The target is the histidine phosphotransferase ChpT C-terminal domain-containing protein from Anaplasma.

Target sequence: MTGELASMEAFAAKLLHDVAGSVGSVVSYIECFLDDPESDDIRVCLEEAAVEMISRFRLIRQAYSASEDNSCFDTTREHIEKYLKKRGVPSFSLCIEGQFYDAKLVEQVNRLLVQAALFSAMAMVRGKGMFVSISKTESMVAIRLVLDAEEISVHKDVESVLGNANACALTTHNVQAYFMTLLCKEYGATLRYDPENALVEVVLAL

Starting binder: MIKIVALKVDGEVVKFRPEKFTDKHKLLILNIYDENDPEGQPKDSYPVPVGKTANLDKKAREFMLLVYGKPPEEV

In silico complex, binder last:
Amino acid sequence: MTGELASMEAFAAKLLHDVAGSVGSVVSYIECFLDDPESDDIRVCLEEAAVEMISRFRLIRQAYSASEDNSCFDTTREHIEKYLKKRGVPSFSLCIEGQFYDAKLVEQVNRLLVQAALFSAMAMVRGKGMFVSISKTESMVAIRLVLDAEEISVHKDVESVLGNANACALTTHNVQAYFMTLLCKEYGATLRYDPENALVEVVLAL
Amino acid sequence: MIKIVALKVDGEVVKFRPEKFTDKHKLLILNIYDENDPEGQPKDSYPVPVGKTANLDKKAREFMLLVYGKPPEEV
């Protein structure tokens, strides 16, 4: 791990990069709208770009901070689906088995799901689909992401973080995975990355 | 129309494709790829509307500077 400031800068750079494209697109559509305010095509595209920008921002906020969006599986589903569609992954599903009565648990499971989905999206080479099941028993919650892609792999800097997070210099390539490992440790959850079976699984002990 | 085929920054390659849009504007579609798989599926894609007479190379570089915070290199 490099110095604390360098790590914080890598994390900030990752967050800014993840939203900057959407912001830039909205700004460009605003400029075009001001130049031709009678165009319905520009107005519709501007509205769509703004919706995408907000959805991406909310998903990133769900991943990295406290958010009321983490209290609702349907909200998480919508944000992940829109994110994946933008990345060219057209198929997404979320199936939930079991009853969730504890609001704190729902929040934890949603955050873990968002982190696992971001990680899995990065791992899919030419991804076609992500199919998520969440099952709850008395002893655990299992979040399983079955991935449909040409290949499942990650950069070696990411693999290093999964093996020993504390020994790795943080970069924009691996900082999401690092955060995910910290969150799993905080919640008492275990991540399983199984690229040979195209599976990512997070098990939260109850 | 656009002379620059691709730009590179921070381990990513961005390829540009102009498209028709309206009578006064066109779209510059920016497709972002991992530098190790630039012929694959893009990681992200952004439509950037521009004026019909806009210099597309200039607009592409301006957008890249916005997104990455530094000037890109030609591939």
């Amino acid at each position: 791990m490099t110095g604390e400031l360098a790590s914080m800068e890598a994390f900030a750079a990752k967050l800014l990069h993840d939203v900057a494209g959407s912001v830039g697109s909205v700004v460009s559509y605003i400029e075009c709208f001001l130049d031709d305010p009678e165009s319905d095509d520009i107005r519709v595209c501007l509205e769509e770009a703004a919706v995408e920008m907000i959805s991406r921002f909310r998903l990133i906020r769900q991943a990295y901070s406290a958010s009321e969006d983490n209290s609702c599986f349907d909200t998480t589903r919508e944000h992940i689906e829109k994110y994946l569609k933008k990345r060219g992954v057209p198929s997404f599903s979320l199936c939930i088995e079991g009853q969730f009565y504890d609001a704190k648990l729902v929040e934890q499971v949603n955050r873990l799901l968002v982190q696992a989905a971001l990680f899995s999206a990065m791992a899919m080479v030419r991804g076609k689909g992500m199919f998520v099941s969440i099952s709850k028993t008395e002893s655990m919650v299992a979040i399983r992401l079955v991935l449909d892609a040409e290949e499942i792999s990650v950069h070696k800097d990411v693999e290093s973080v999964l093996g020993n997070a504390n020994a790795c210099a943080l970069t924009t390539h691996n900082v999401q995975a690092y955060f995910m490992t910290l969150l799993c440790k905080e919640y008492g959850a275990t991540l399983r990355y199984d690229p040979e079976n195209a599976l990512v699984e997070v098990v939260l002990a109850l | 129309m656009i002379k620059i085929v691709a730009l590179k920054v921070d381990g990513e390659v961005v390829k540009f494709r102009p498209e028709k849009f309206t009578d006064k504007h066109k779209l510059l579609i920016l497709n972002i790829y991992d530098e190790n798989d630039p012929e694959g599926q893009p990681k992200d894609s952004y439509p950037v509307p521009v004026g019909k007479t806009a210099n597309l190379d200039k607009k592409a570089r301006e957008f890249m500077l916005l997104v990455y915070g530094k000037p890109p290199e030609e591939v």

Every structure here, and every gain, loss or lack of change, is computed rather than measured.

## Trial 1: F21L/H25R

The binder's Phe21 rests against target Tyr29, Asp41, Ile42 and Cys45, while its His25 touches target Cys32 and Ile42 and hydrogen-bonds to Asp35. The predicted effect of F21L/H25R is strongly negative, so the starting design stays. The variant cannot be placed reliably. Perhaps this partly hydrophobic surface prefers the two rings to a smaller leucine and a long, charged arginine.

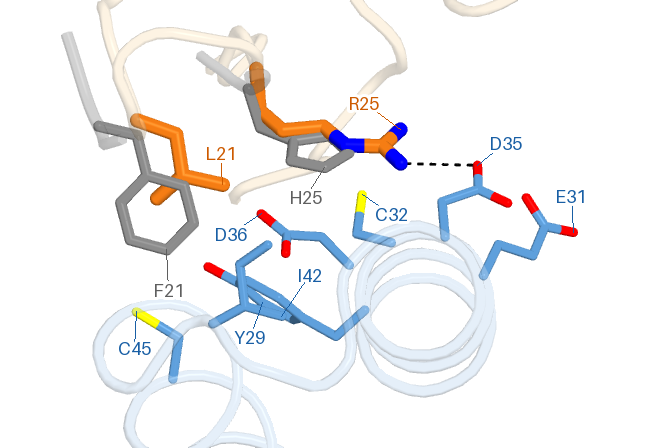
F21L and H25R near target Tyr29, Cys32, Asp35 and Ile42, with old side chains gray, new ones orange and target residues blue. Only one of the repeated predictions is pictured each time, with dashes for its possible hydrogen bonds; the text counts only contacts that most of the models share.

## Trial 2: F21I/P47L

F21I/P47L changes the same phenylalanine along with binder Pro47, which lies against target Tyr29 and makes a backbone hydrogen bond to Ser25. The modelled interaction gets much weaker. No dependable binding mode emerges, possibly because two neighbours of that tyrosine change shape at once.

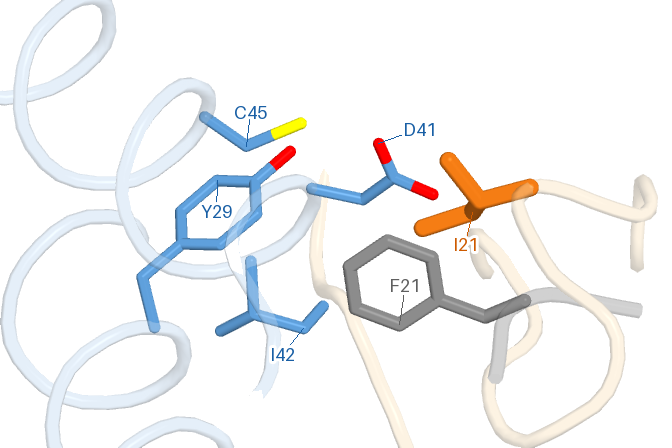
F21I beside target Tyr29, Asp41, Ile42 and Cys45.

## Trial 3: D44E/F63I

Binder Asp44 forms a salt bridge with target Arg56, and binder Phe63 covers target Gly21 and Gly24. D44E/F63I is computed to be unfavorable. Glu44 keeps the bridge, but Ile63 makes no lasting contact, and a salt bridge to target Asp36 and a hydrogen bond to Gly88 disappear. Glycines leave a helix surface flat, which probably suits a ring better than a short, branched side chain.

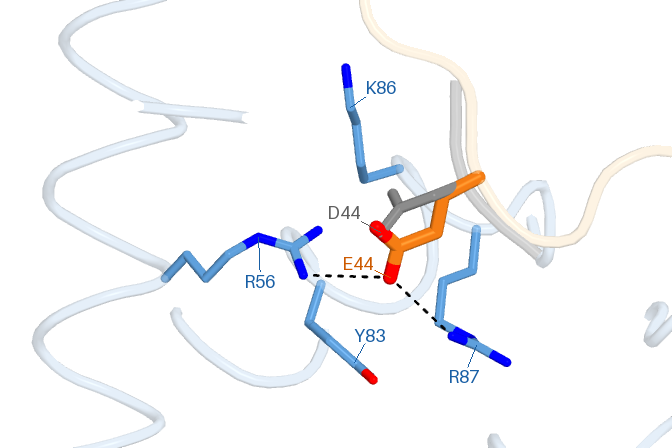
D44E with target Arg56, Tyr83, Lys86 and Arg87.

## Trial 4: H25E/D37K

H25E/D37K replaces the binder's partners for target Asp35 and Arg126, the latter salt-bridged by binder Asp37. The pair is predicted to destabilize the complex severely. There is no trustworthy pose to inspect, but repulsion is plausible, since each new side chain would face a like charge.

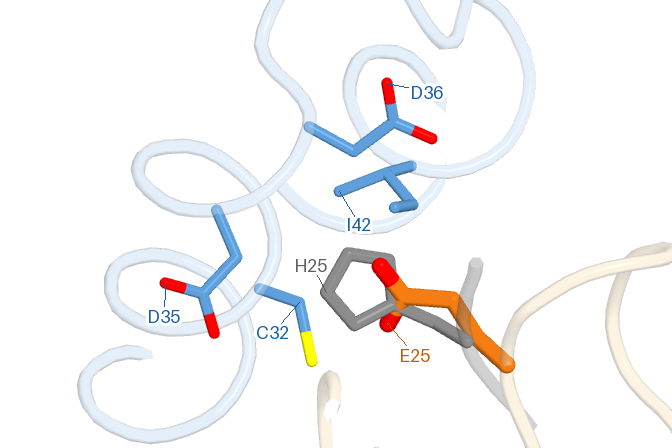
H25E near target Cys32, Asp35, Asp36 and Ile42.

## Trial 5: F21R/H25K

F21R/H25K puts positive charges where binder Phe21 and His25 touch target Asp41 and Asp35, respectively, and share Ile42. This is expected to hurt badly, leaving the start as the best design so far. The binder's position becomes uncertain. Nearby acids apparently cannot compensate for taking the rings off the nonpolar residues between them.

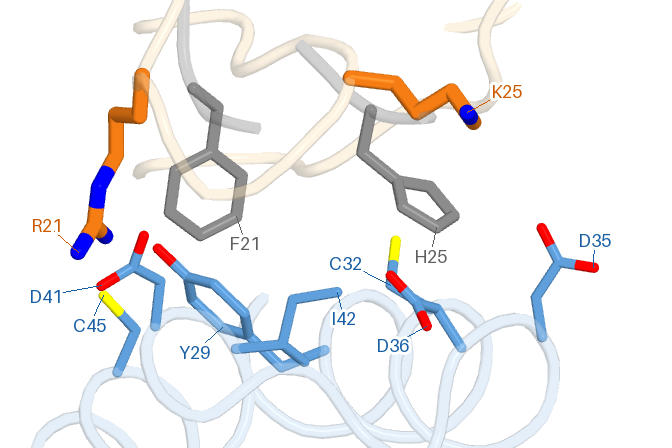
F21R and H25K, overlaid on the earlier pose, with target Tyr29, Asp35, Asp41 and Ile42.

## Trial 6: P47D/V48L

In the binder's fourth strand, Pro47 meets target Ser25 and Tyr29, while Val48 only grazes Ser28. With P47D/V48L the modelled interaction gets stronger, and both mutations are carried forward.

Asp47 retains proline's contacts and adds a hydrogen bond to target Tyr29, whereas Leu48 makes only glancing contact. Binder Val67 gains target His17, though binder Leu27 leaves target Tyr29 and binder Phe63 leaves target Gly24. A carboxylate is a good acceptor for a tyrosine hydroxyl and may explain the gain, but the leucine could contribute too.

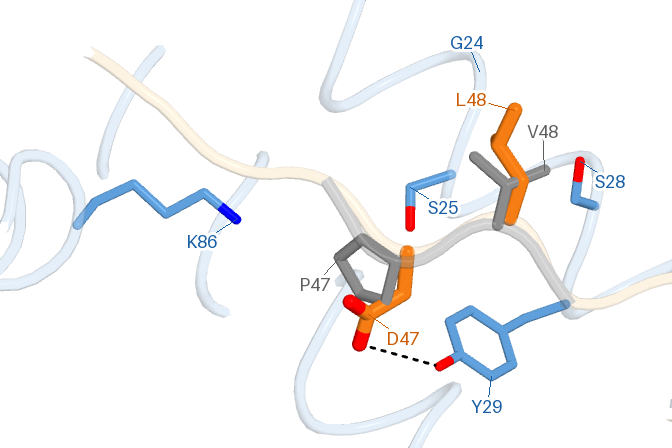
P47D and V48L alongside target Gly24, Ser25, Ser28 and Tyr29.

## Trial 7: H25V/Y46R

H25V/Y46R alters the histidine bonded to target Asp35 and binder Tyr46, which sits on target Gly21, Ser22 and Lys86. The result is computed to be highly unfavorable. Val25 keeps target Cys32 and Ile42 but loses Asp35. Arg46 bonds to target Ser22 and forms a salt bridge with Glu52, yet lies close to the positive Arg56 and Lys86. Repulsion and the missing Asp35 bond may outweigh the additions.

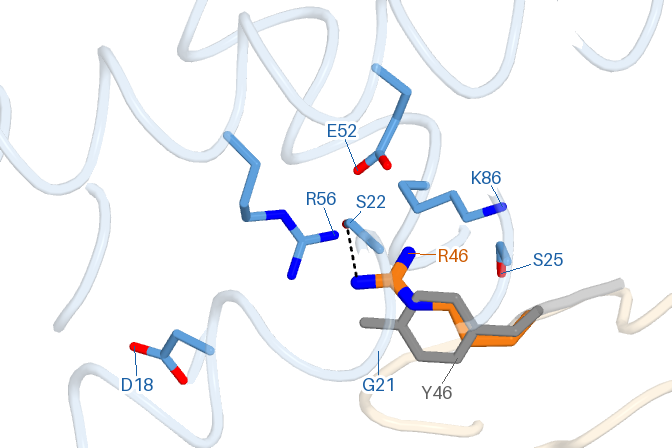
Y46R among target Ser22, Glu52, Arg56 and Lys86.

## Trial 8: Q41F/D47A

Gln41, in a binder loop, hydrogen-bonds to the backbone of target Gly88 and Gly127, and binder Asp47 bonds to target Ser25 and Tyr29. Q41F/D47A has a negative predicted effect. Phe41 holds only target Arg126, Ala47 scarcely reaches its neighbours, and binder Asp37 loses its salt bridge. Neither new side chain can hydrogen-bond, which likely matters at these polar sites.

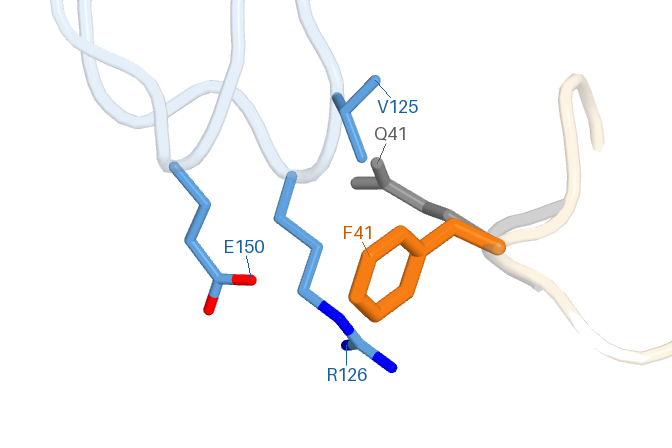
Q41F, with the old binder overlaid on the new pose, near target Val125, Arg126 and Glu150.

## Trial 9: D37G/D47S

D37G/D47S exchanges the two binder aspartates that engage target Arg126 and Tyr29. The modelled interaction gets weaker. Ser47 preserves the hydrogen bonds but no longer nestles against the tyrosine. Gly37 gives up the salt bridge, and new contacts from binder Pro38 and Glu39 to target Val125 and Arg126 seem insufficient to make up for these losses.

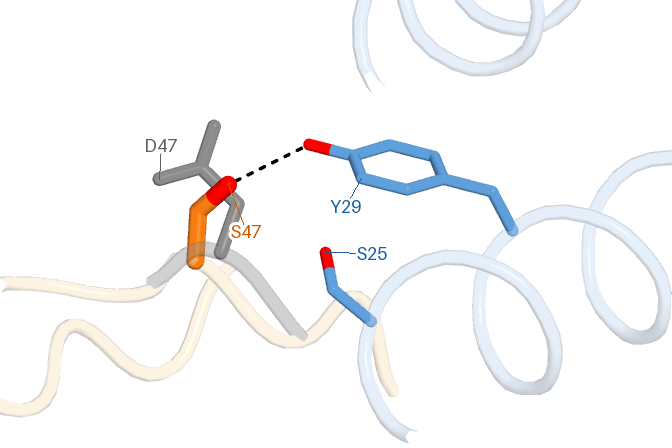
D47S next to target Ser25 and Tyr29.

## Trial 10: L30A/K43W

Leu30, in the binder's third strand, has no consistent target contact, and Lys43, in the fourth, just brushes target Lys86 and Arg87. L30A/K43W is predicted to stabilize the complex greatly, and both mutations join the best design so far.

Trp43 lies against target Arg87, Ala30 remains out of contact, and binder Lys59 gains a hydrogen bond to target Ser28. An indole can stack on arginine, and removing lysine may ease repulsion from this basic patch. That is an attractive explanation, although an indirect effect of L30A cannot be excluded.

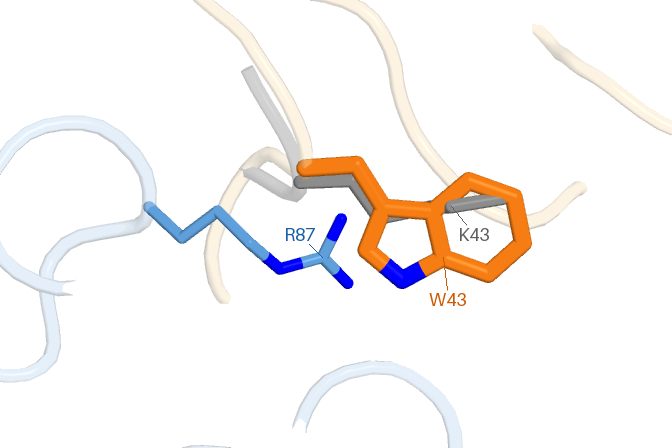
K43W beside target Arg87.

## Trial 11: Q41L/D47N

Q41L/D47N replaces the glutamine linking target Gly88 and Gly127 and neutralizes the aspartate facing target Tyr29. The change is expected to hurt. Asn47 reproduces the aspartate's contacts, while Leu41 retains only target Arg126. The lost bonds to the glycines are a likely cause, though the charge at binder position 47 may also count.

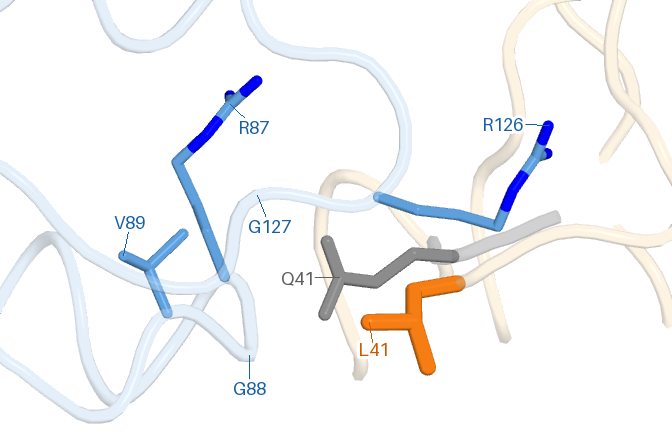
Q41L with target Gly88, Arg126 and Gly127.

## Trial 12: Q41S/K59Q

Q41S/K59Q shortens that same glutamine and swaps Lys59, on the binder's helix, which bonds to target Ser28. Here the predicted effect is large and negative. Ser41 touches only target Arg126, and Gln59 has no persistent partner. Serine is polar but probably too short to reach the target's glycines, and losing the Ser28 bond may add to the cost.

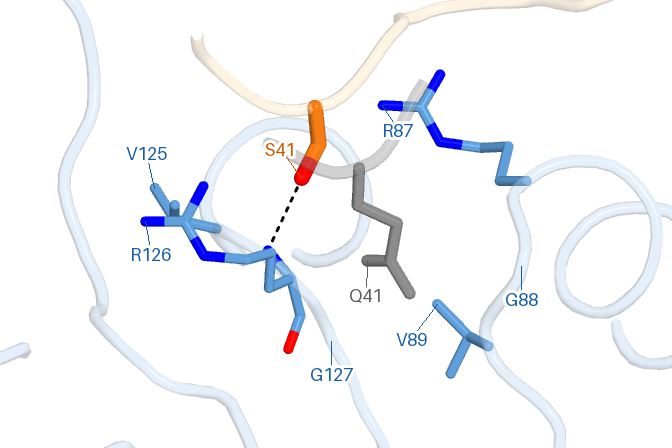
Q41S near target Gly88, Arg126 and Gly127.

## Trial 13: L48R/L66V

Binder Leu48 skims target Gly24, Ser25 and Ser28, and binder Leu66 leans on target Ala20. L48R/L66V makes the modelled interaction far weaker. Arg48 meets target Gly24 and bonds to Ser28, but binder Lys59 loses its own bond to that serine, and Val66 hardly reaches target Ala20. The arginine may merely displace an existing partner while the valine loosens the packing.

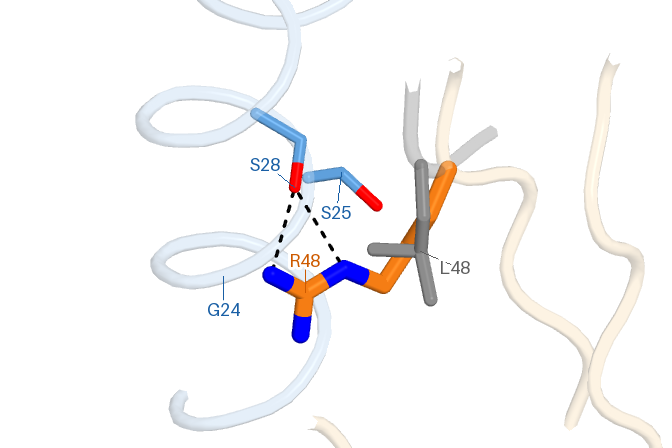
L48R facing target Gly24, Ser25 and Ser28.

## Trial 14: P49Y/Y68H

Binder Pro49 fits against target Ser28, Tyr29 and Cys32, and binder Tyr68 against target His17. P49Y/Y68H is computed to be very unfavorable. Tyr49 hydrogen-bonds to target Ser28 and Tyr29 but leaves Cys32, and His68 is nearly out of contact. The distant salt bridge to target Arg126 and bond to Gly88 also go, suggesting that the bulkier residue shifts the binder.

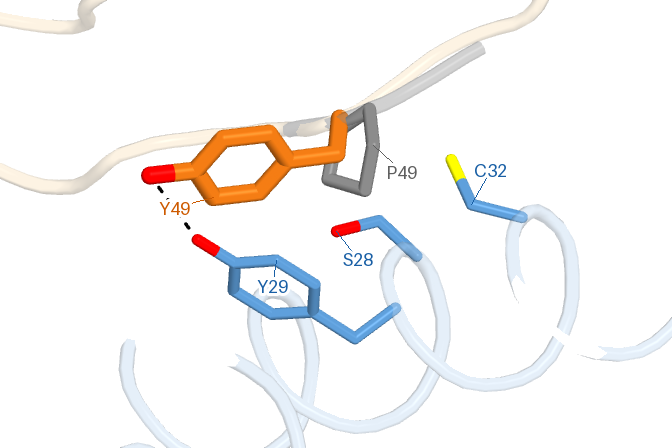
P49Y with target Ser28, Tyr29 and Cys32.

## Trial 15: T22W/D47I

T22W/D47I changes binder Thr22, a loop residue at the fringe of target Ser39 and Asp41, and the aspartate bonded to target Tyr29. It is predicted to destabilize the complex markedly. Trp22 settles on target Asp41, but Ile47 keeps only its backbone bond to Ser25, and binder Phe21 loses target Tyr29, Asp41 and Cys45. The tryptophan's contact seems a poor trade for that network.

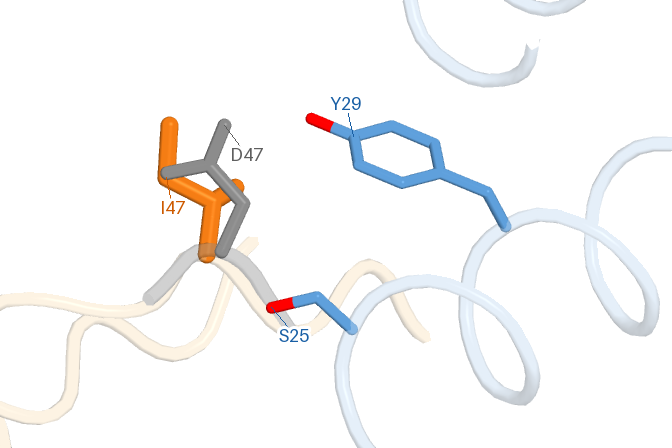
D47I beside target Ser25 and Tyr29.

## Trial 16: H25F/D47Y

H25F/D47Y places larger aromatics where the binder hydrogen-bonds to target Asp35 and Tyr29. Together they are expected to hurt considerably. Phe25 contacts target Cys32, Asp36 and Ile42 without bonding to Asp35, and Tyr47 holds only the backbone bond to Ser25. Extra bulk appears not to replace well-placed polar groups.

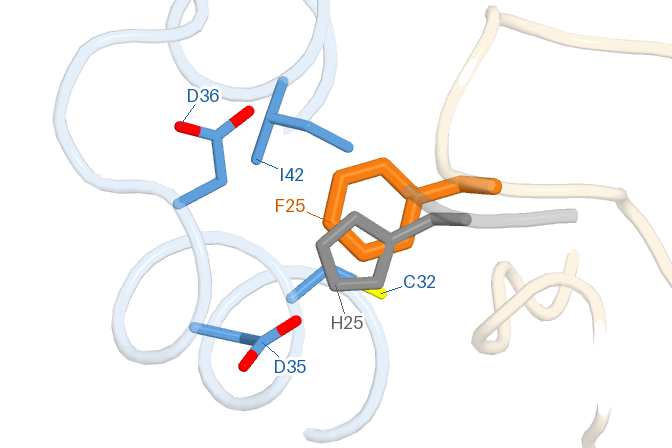
H25F among target Cys32, Asp35, Asp36 and Ile42.

## Trial 17: H25Y/K59A

H25Y/K59A substitutes the binder's hydrogen-bond partners for target Asp35 and Ser28. The predicted effect is negative. Tyr25 preserves the histidine's contacts, bond included, and reaches target Asp36, which binder Lys24 lets go. Ala59 makes no regular contact, so the missing Ser28 bond is a reasonable suspect, though the tyrosine is not tested alone.

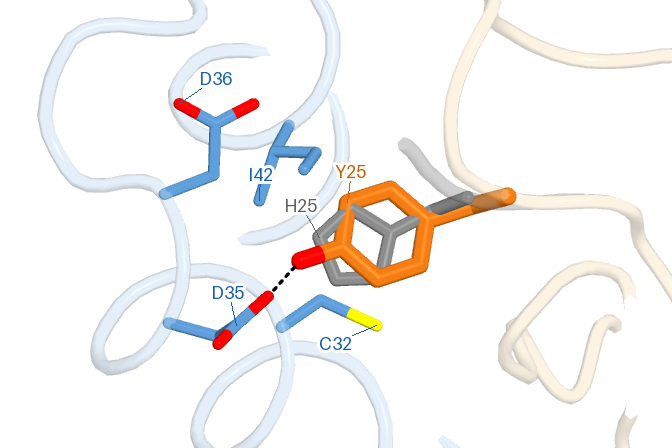
H25Y with target Cys32, Asp35, Asp36 and Ile42.

## Trial 18: E12A/P49K

Glu12, in the binder's second strand, hydrogen-bonds to target His17, and binder Pro49 sits against target Ser28, Tyr29 and Cys32. With E12A/P49K the modelled interaction gets much weaker. The placement is too uncertain for contacts to explain this, but a lost bond and a long, charged chain in proline's compact site could both contribute.

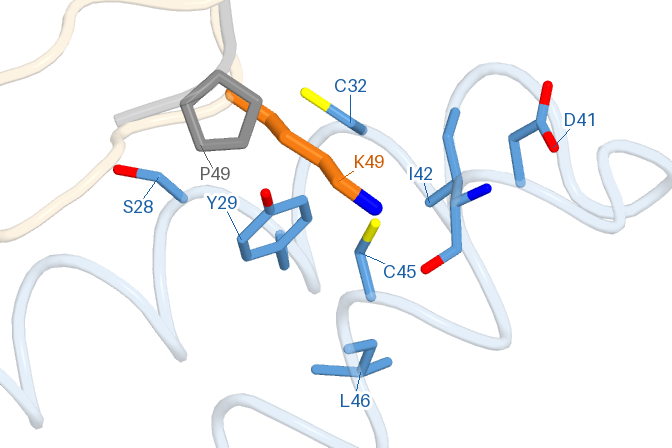
P49K, overlaid on the earlier pose, near target Ser28, Tyr29 and Cys32.

## The final design and what the predictions favor

The best design overall comes from trial 10. It carries L30A/K43W/P47D/V48L, and its confidently modelled interface is predicted to be far more favorable than the starting one.

Final binder: MIKIVALKVDGEVVKFRPEKFTDKHKLLIANIYDENDPEGQPWDSYDLPVGKTANLDKKAREFMLLVYGKPPEEV

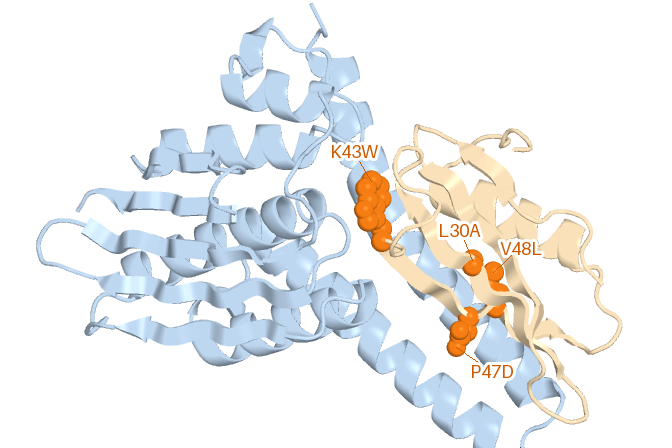
The whole final complex, with the target pale blue, the binder pale orange and side chains that differ from the start as orange spheres.

Because mutations come in pairs, preferences at single positions are inferences. Around target Tyr29, Cys32 and Ile42, the predictions favor a binder with phenylalanine at 21, a ring that can hydrogen-bond at 25, aspartate at 47 and a compact proline at 49. Along target His17 to Ser28, they favor nonpolar cover from binder Tyr46, Phe63, Leu66, Val67 and Tyr68, flanked by hydrogen bonds from Glu12 and Lys59.

On the target's basic side, they favor acids at binder positions 37 and 44 for target Arg126 and Arg56, tryptophan at 43 for Arg87, and a glutamine at 41 that reaches the backbone of Gly88 and Gly127. They argue against new positive charges at binder positions 21, 25, 37, 46, 48 and 49, against shrinking the hydrophobic contacts, and against trading hydrogen bonds at 25, 41 or 47 for nonpolar bulk.